# Editing a minibinder against leucine-responsive regulatory protein

The target, leucine-responsive regulatory protein: MSNSQNKSIDRIDRNILVELQKNARISNIELSKRVGLSPTPCLERVKRLEKEKYIKGYQAILNPQKLEAALLVLVEITLTKTSPDVFDDFSKAVHELDVIQECHLVSGNFDFLLKTRVADMVAYRELLGDTLLRLPAVSESRSYVVMEEVKSTNFLPIKR

The starting minibinder, 63 residues long: GPEIRAENVLEIFVKDAEDENGNPVIILRITYLSPDGRDILEQTFQVPDLDAAQAVREPTIVR

A model of the two together, with the target as the first chain:
């Protein structure tokens, strides 16, 4: 049989990725049944997908409404300078802040877009004043209180 | 000015600026819903530093 696709994922690999995105706690026995393999070759494929970084990891998806994180705020940040050193200092400081879930360097009228979750508006005011505005070189911020999360997913559609 | 309820806050804008004498100040603008929900309102504050900005926000925004 052909051995020409040794560097790419095949249809079975893609089906494994689809199933694992639906339920990462699926047993290897159940996964193998769904993708048409016996358990040993199925496990081997999962291990390879992990080793080759098609699967970067597994995480529980938590409910922020039940965990004192009900308020979602998106923050536009503008720095006083646009040199690489200033951006690096800001980025390093943000990496130390667990409360910030995402930080994106963007093109446009501001420099960084942050995503953060806190318990309520009192907590956000404290975060903004004590932490965010004191980050290196911040000259402007604009905080948008999210009224409704219409859609939020990390699901990656896999073409079959 | 009118009382700003925390649940009515829509946007918080903070910017470094200068007063009329060239001294550094901070501009804080809070956009919020009126208590009856019919209007979008703004309050703007000019304060000397981050500590003063924190003090203004605390007494202005209530739960």
């Amino acid at each position: 049989m052909s051995n020409s696709q040794n560097k790419s994922i095949d249809r079975i690999d893609r089906n494994i990725l689809v199933e694992l995105q639906k339920n990462a706690r699926i047993s290897n026995i159940e996964l193998s049944k769904r993708v048409g393999l016996s358990p040993t070759p199925c496990l081997e494929r999962v291990k390879r997908l992990e080793k080759e970084k098609y699967i970067k990891g597994y995480q529980a998806i938590l409910n922020p409404q039940k965990l004192e994180a009900a308020l979602l705020v998106l923050v536009e940040i503008t720095l006083t300078k646009t040199s690489p050193d200033v951006f690096d200092d800001f980025s390093k400081a943000v990496h130390e802040l667990d409360v910030i879930q995402e930080c994106h360097l963007v093109s446009g009228n501001f420099d960084f877009l942050l995503k953060t979750r806190v318990a309520d508006m009192v907590a956000y005011r404290e975060l903004l004043g004590d932490t965010l505005l004191r980050l290196p070189a911040v000259s402007e911020s604009r905080s948008y209180v999210v009224m409704e999360e219409v859609k939020s997913t990390n699901f990656l559609p896999i073409k079959r | 000015g009118p009382e700003i309820r925390a649940e009515n806050v829509l946007e918080i804008f903070v910017k470094d600026a200068e007063d009329e004498n060239g001294n550094p100040v901070i501009i804080l603008r809070i956009t919020y819903l009126s208590p009856d929900g019919r209007d979008i309102l703004e309050q703007t504050f000019q304060v000397p530093d981050l500590d003063a900005a924190q003090a203004v926000r605390e007494p202005t925004i209530v739960r």

The site combines a target strand, Ser139 to Val145, with a helical surface where nonpolar Met121, Leu128 and Leu133 lie among charged residues. The binder's first strand pairs with the target strand through backbone hydrogen bonds.

All structures here are predicted, and every verdict on binding is computed from them rather than measured. Each design makes one edit to the template, meaning the best design so far.

## L10E

Binder Leu10, in the first strand, forms a backbone hydrogen bond with target Val145 and rests against Met147. Does glutamate here enhance predicted affinity?

No, it diminishes it, and the binder can no longer be placed reliably on the target. A charged group is probably a poor partner for the methionine. Leucine stays.

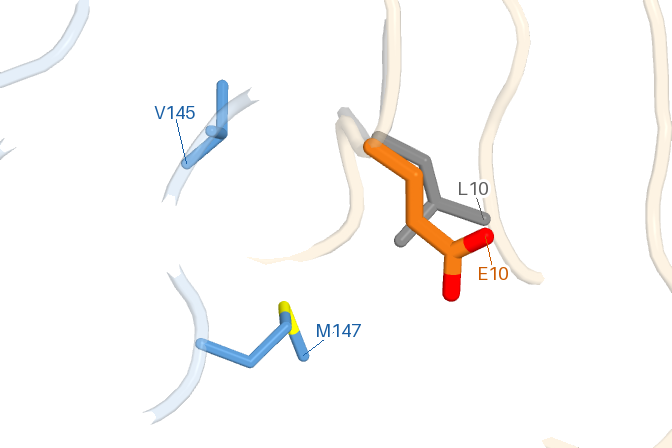
L10E beside target Val145 and Met147, with the old side chain gray, the new one orange and target residues blue. Dashes in these pictures mark polar contacts in a single prediction; the discussion ignores those that don't recur across predictions.

## R5P

Binder Arg5 sits in a loop and makes no lasting contact with the target. Does proline here favour or disfavour binding?

It is predicted to do neither, so the template stands. Pro5 also stays clear of the target, which may explain the tolerance, although binder Ile61 loses touch with target Arg125.

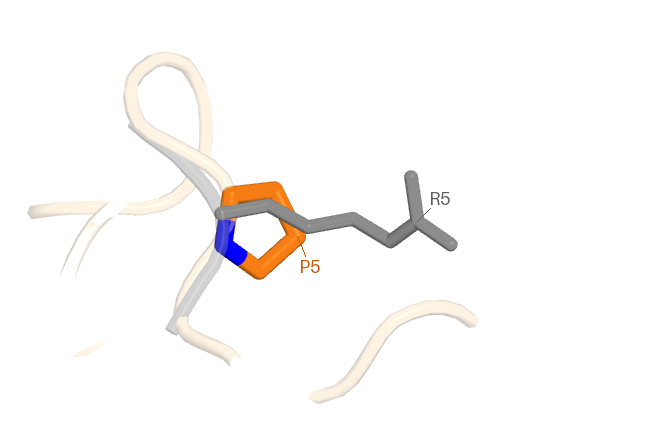
R5P, with no target residue near enough to draw.

## P59L

Binder Pro59, in the loop after the helix, has no stable partner on the target. Is the P59L design worse at binding than the template?

No, it is predicted to be far better, and it becomes the template. The Leu59 backbone hydrogen-bonds to target Arg125. Binder Ala53 now meets target Arg134, and binder Val56 meets target Leu133. Meanwhile, binder Ile12 leaves target Tyr124, and binder Arg57 nears the like-charged Arg134. Removing proline's rigid ring may let the helix settle more closely against the target.

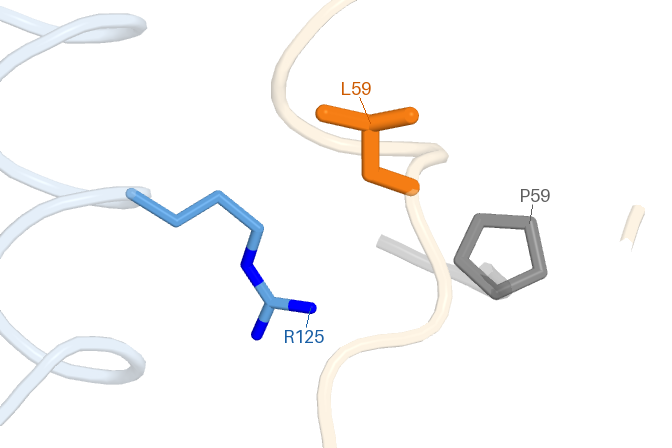
P59L with target Arg125, the old binder overlaid on the new pose.

## I61E

Binder Ile61, further along that loop, leans on target Arg125. How would you rate glutamate as a replacement?

Harmful to modelled binding, most likely, so isoleucine stays. Glu61 only grazes Arg125. Binder Val56 shifts from target Gly129 and Leu133 to Arg125, and binder Ala53 loses target Arg134. Packing against the arginine's long side chain seems more useful here than offering it an opposite charge.

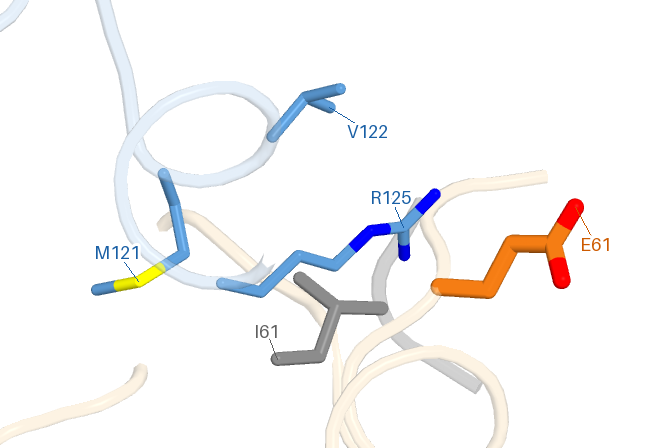
I61E with target Met121, Val122 and Arg125.

## V56E

Val56, on the binder's helix, nestles against target Leu128, Gly129 and Leu133. Does V56E reduce affinity?

Yes, predicted affinity falls sharply, and the edit is dropped. Glu56 holds no consistent contact, binder Ala53 leaves target Gly129 and Arg134, and binder Arg57 loses its salt bridge to target Asp130. Burying a carboxylate against this nonpolar patch is probably too costly.

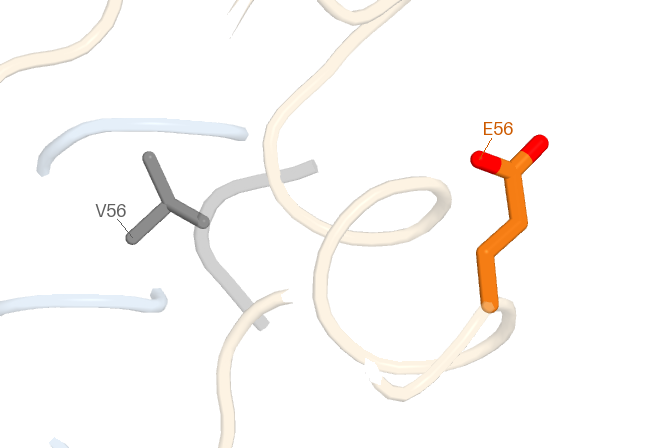
V56E, the old binder overlaid on the new pose, with no target residue near enough to draw.

## R57E

Binder Arg57, also on the helix, forms a salt bridge with target Asp130 but lies near target Arg134. Does reversing its charge with R57E enhance affinity?

No, predicted affinity is comparable, and the template is unchanged. Glu57 lies against target Arg125. Binder Ala53 and Val56 lose contacts, while binder Leu50 picks up target Leu133 and Arg134, and binder Gln54 reaches target Gly129. The gains and losses may roughly cancel.

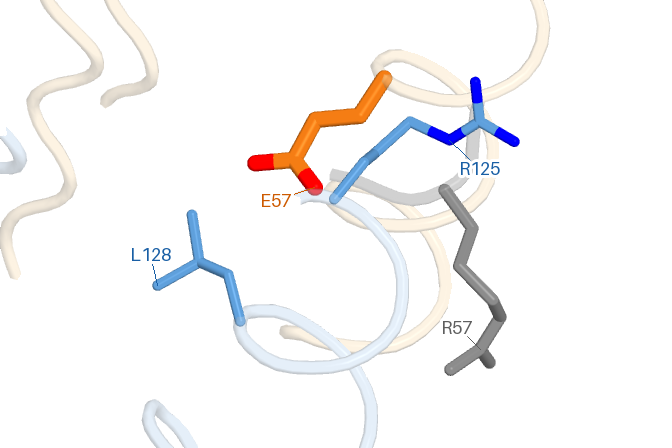
R57E with target Arg125 and Leu128, the old binder overlaid on the new pose.

## R29Y

Arg29, in the binder's second strand, sits close to another positive charge, target Arg142. Does an uncharged tyrosine favour or disfavour binding?

It disfavours binding in the prediction, so arginine stays. The like-charge pairing is gone, and Tyr29 finds no lasting target partner. The contacts do not explain the loss; perhaps arginine helps organise the binder's own sheet.

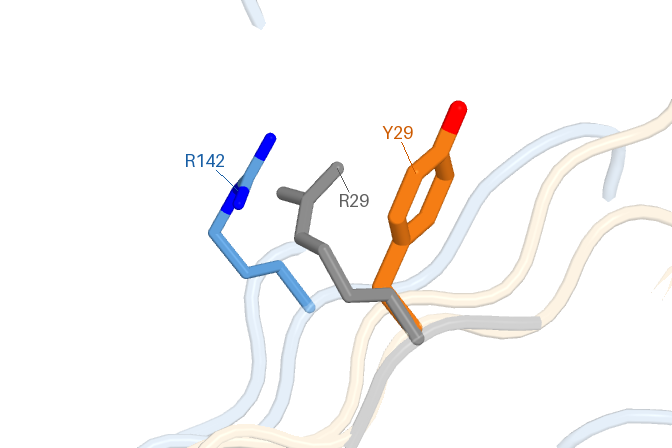
R29Y with target Arg142.

## K15R

Binder Lys15, in the first strand, lies against target Glu140. Is the K15R design a worse binder than the template?

No, it is computed to be about equivalent, and lysine is retained. Arg15 touches the same glutamate, suggesting that either long, positive side chain can serve.

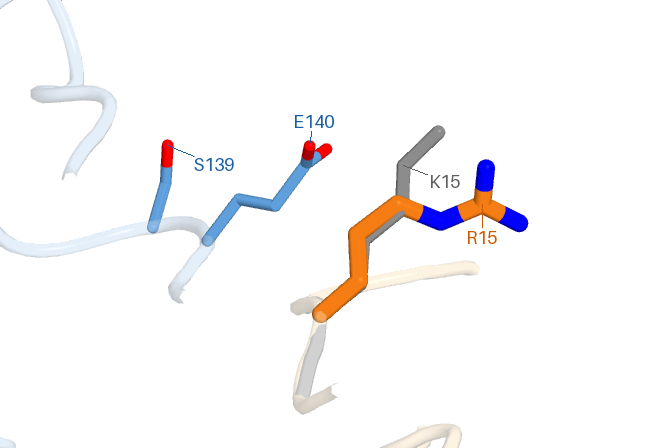
K15R with target Ser139 and Glu140.

## L10W

Binder Leu10 pairs with the backbone of target Val145 and touches Met147. How does tryptophan rate in its place?

Most likely harmful, by the prediction, and it is not kept. Trp10 preserves both interactions, so the contacts leave the decline unexplained. Its broad, rigid ring may fit less comfortably than leucine.

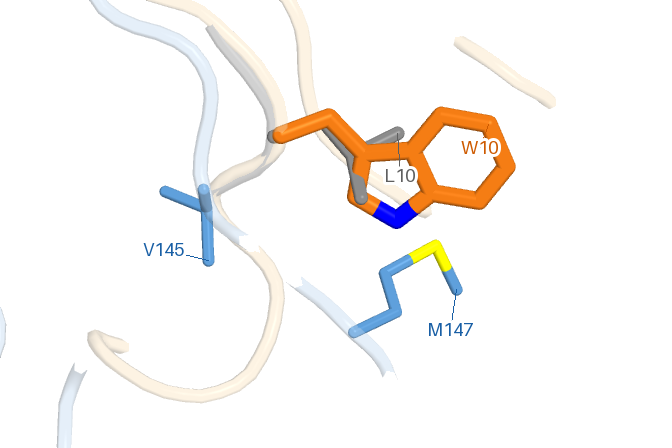
L10W with target Val145 and Met147.

## A53S

Ala53, on the binder's helix, touches target Gly129 and Arg134. Does A53S reduce affinity?

No, it raises predicted affinity, and it joins P59L in the template. Ser53 keeps both contacts and adds hydrogen bonds to the Gly129 backbone and to Arg134. Binder Ala52 gains target Leu133, though binder Val56 loses target Gly129 and Leu133, and binder Arg57 loses its bridge to target Asp130. A small hydroxyl-bearing side chain seems to satisfy nearby polar groups well enough to outweigh those losses.

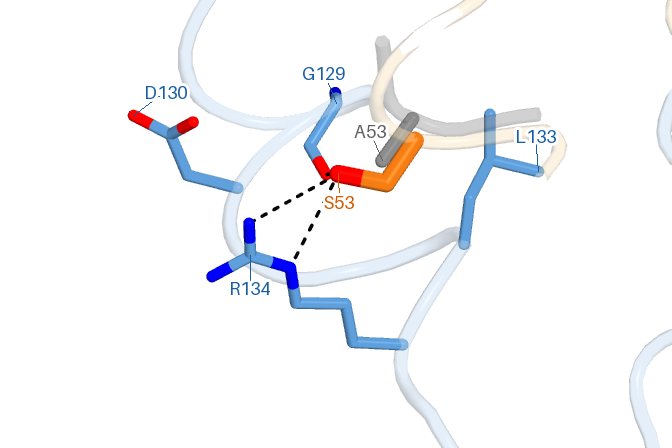
A53S with target Gly129, Asp130, Leu133 and Arg134.

## V14E

Binder Val14, in the first strand, pairs with the backbone of target Ser141 and presses against Leu133. Does the V14E design show enhanced affinity over the template?

No, its modelled affinity is diminished, so valine stays. Glu14 retains both interactions, while binder Glu11 gains target Tyr144 and binder Val56 regains target Gly129. The likely cost is placing a charge against a leucine, where it has less access to water.

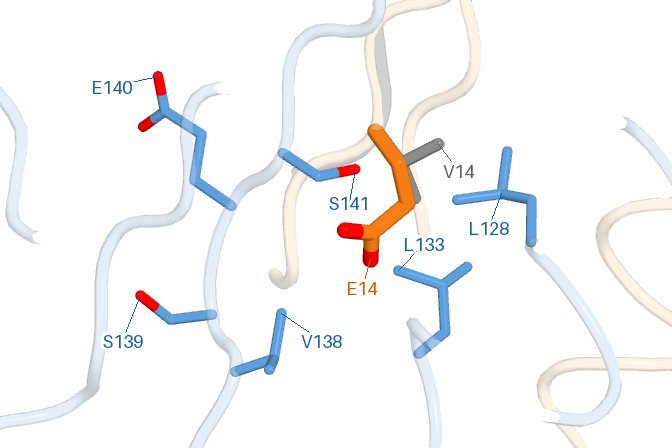
V14E with target Leu128, Leu133 and Val138 through Ser141.

## L10F

Binder Leu10 still bonds to the backbone of target Val145 and rests on Met147. Does phenylalanine favour or disfavour binding?

It is predicted to disfavour binding and is set aside. Phe10 keeps both interactions. Elsewhere, binder Val56 regains target Gly129 and Leu133, while binder Ser53 loses its packing against target Arg134. Together with glutamate and tryptophan, this suggests that position 10 prefers a moderately sized aliphatic side chain.

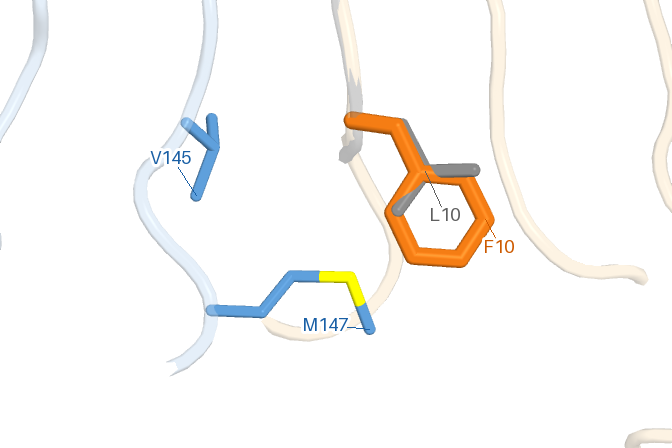
L10F with target Val145 and Met147.

## V56M

In the present template, binder Val56 touches target Leu128. Is a design with methionine here worse at binding?

Yes, it is predicted to be worse, and valine remains. Met56 reaches target Gly129 and Leu133 as well as Leu128, so the contacts alone do not account for the result. Holding a longer, more flexible side chain in place may cost more than it returns.

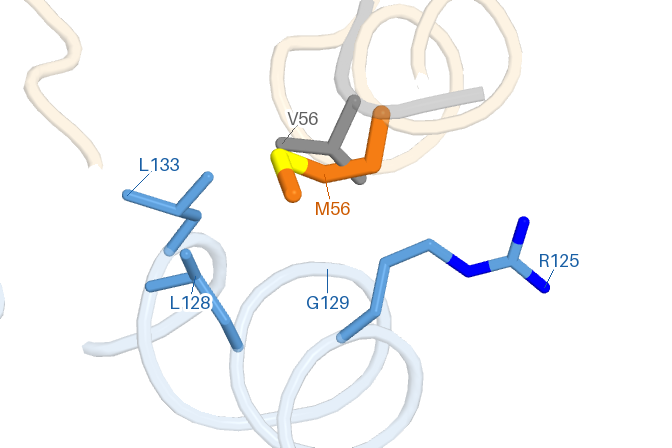
V56M with target Arg125, Leu128, Gly129 and Leu133.

## R29P

Binder Arg29 remains in the second strand, near the like charge of target Arg142. How would you rate R29P?

Very harmful to predicted binding, most likely, and it is discarded. Pro29 has no stable target contact. Despite some packing gained by binder Glu11 and Val56, binder Ile12 leaves target Leu128, and binder Asp16 loses both its backbone bond and its packing with target Ser139. Proline lacks an amide hydrogen and probably distorts the sheet that supports the first strand.

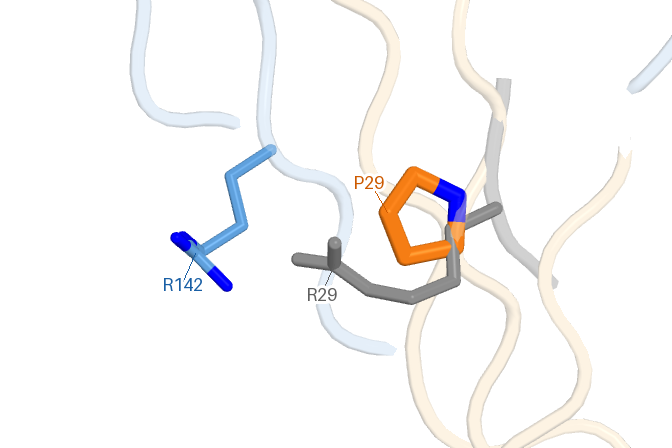
R29P with target Arg142.

## V56F

Binder Val56 faces target Leu128 from the helix. Does phenylalanine here reduce affinity?

Yes, the computed reduction is large, and the template stands. Phe56 touches target Arg125 and Leu128, but binder Ser53, Ile61 and Arg63 lose their packing against target Arg134, Arg125 and Val122, respectively. The ring may wedge the helix and tail out of position.

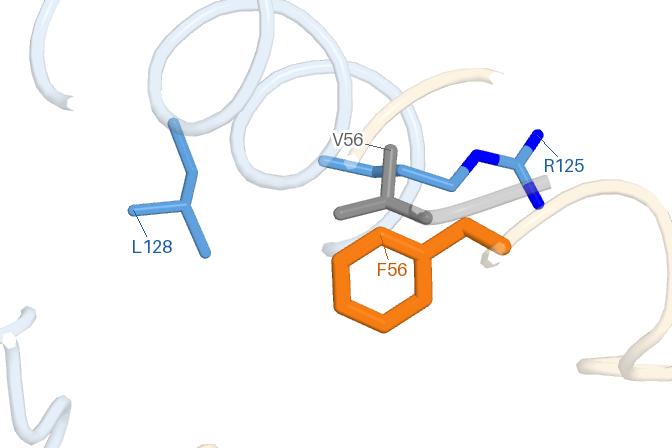
V56F with target Arg125 and Leu128, the old binder overlaid on the new pose.

## A6Y

Binder Ala6, in the loop before the first strand, sits against target Met121. Does A6Y enhance affinity?

No, predicted affinity is greatly diminished, so alanine stays. Tyr6 still touches Met121, binder Val56 gains target Gly129, and binder Ser53 loses its packing against target Arg134. These modest shifts hardly explain so large a drop, though the space may be too tight for a ring.

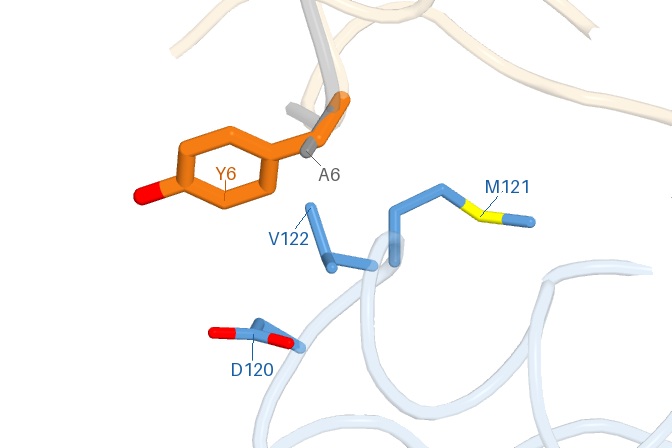
A6Y with target Asp120, Met121 and Val122.

## E58L

Glu58, on the binder's helix, makes no persistent target contact. Does leucine here favour or disfavour binding?

It favours modelled binding and enters the template. Leu58 does not engage the target either, but binder Val56 regains target Leu133, and binder Arg57 recovers its salt bridge to target Asp130. Arg57 also nears target Arg134, against which binder Ser53 loses its packing. The benefit appears indirect: leucine may steady the helix or free Arg57 from a neighbouring negative charge.

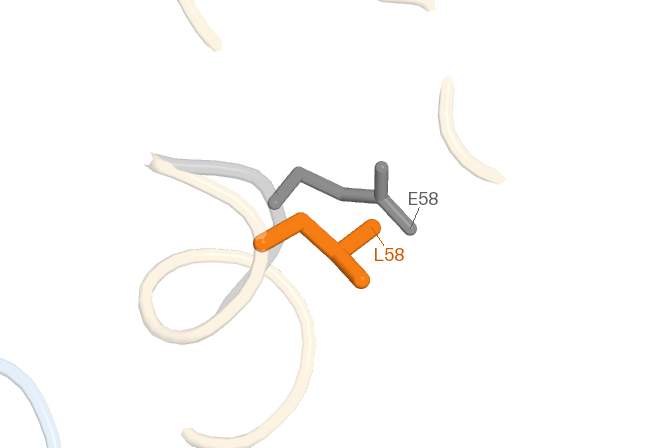
E58L, with no target residue near enough to draw.

## I12S

Binder Ile12, midway along the first strand, pairs with the backbone of target Ser143 and tucks against Met121 and Leu128. Is the I12S design worse at binding than the template?

Yes, it is predicted to be far worse, and no dependable bound arrangement emerges. Serine is probably too small and polar to cover this hydrophobic patch. Isoleucine stays.

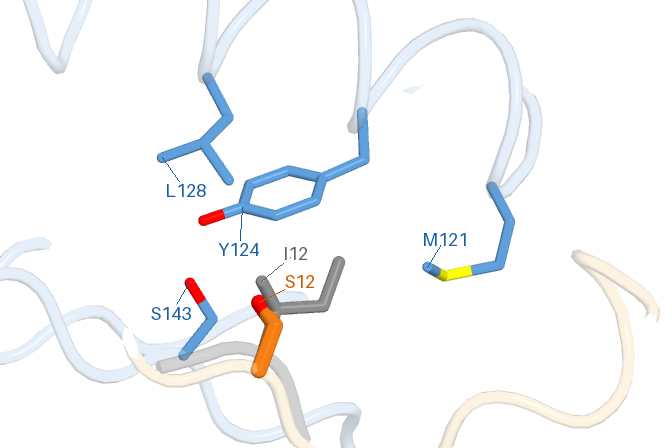
I12S with target Met121, Tyr124, Leu128 and Ser143.

## P59L, A53S and E58L together

The best design carries these three edits. It is predicted to bind far better than the starting design, with a confidently modelled interface.

Its sequence: GPEIRAENVLEIFVKDAEDENGNPVIILRITYLSPDGRDILEQTFQVPDLDASQAVRLLTIVR

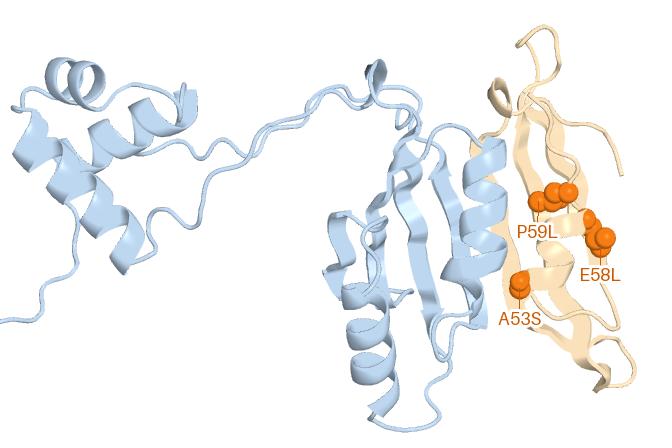
The whole final complex, with the target pale blue, the binder pale orange and the A53S, E58L and P59L side chains as orange spheres.

## What this target wants from a binder

The predictions favour a binder strand that pairs with the target's through the backbones of Leu10, Ile12, Val14 and Asp16. Aliphatic side chains suit the first three: Leu10 against target Met147, Ile12 against target Met121 and Leu128, and Val14 against target Leu133. Binder position 15 accepts lysine or arginine beside target Glu140.

Against the target's helical surface, they favour a compact, nonpolar valine at binder position 56, a small hydrogen-bonding serine at 53, and isoleucine at 61 beside target Arg125. Leucine is preferred to proline at 59 and to glutamate at 58, probably for its effect on how the helix and loop sit.

The predictions argue against negative charge at binder positions 10, 14, 56 and 61, aromatic rings at 6, 10 and 56, methionine at 56, and serine at 12. At position 29 they favour keeping arginine over tyrosine, and especially over proline, despite the nearby like charge.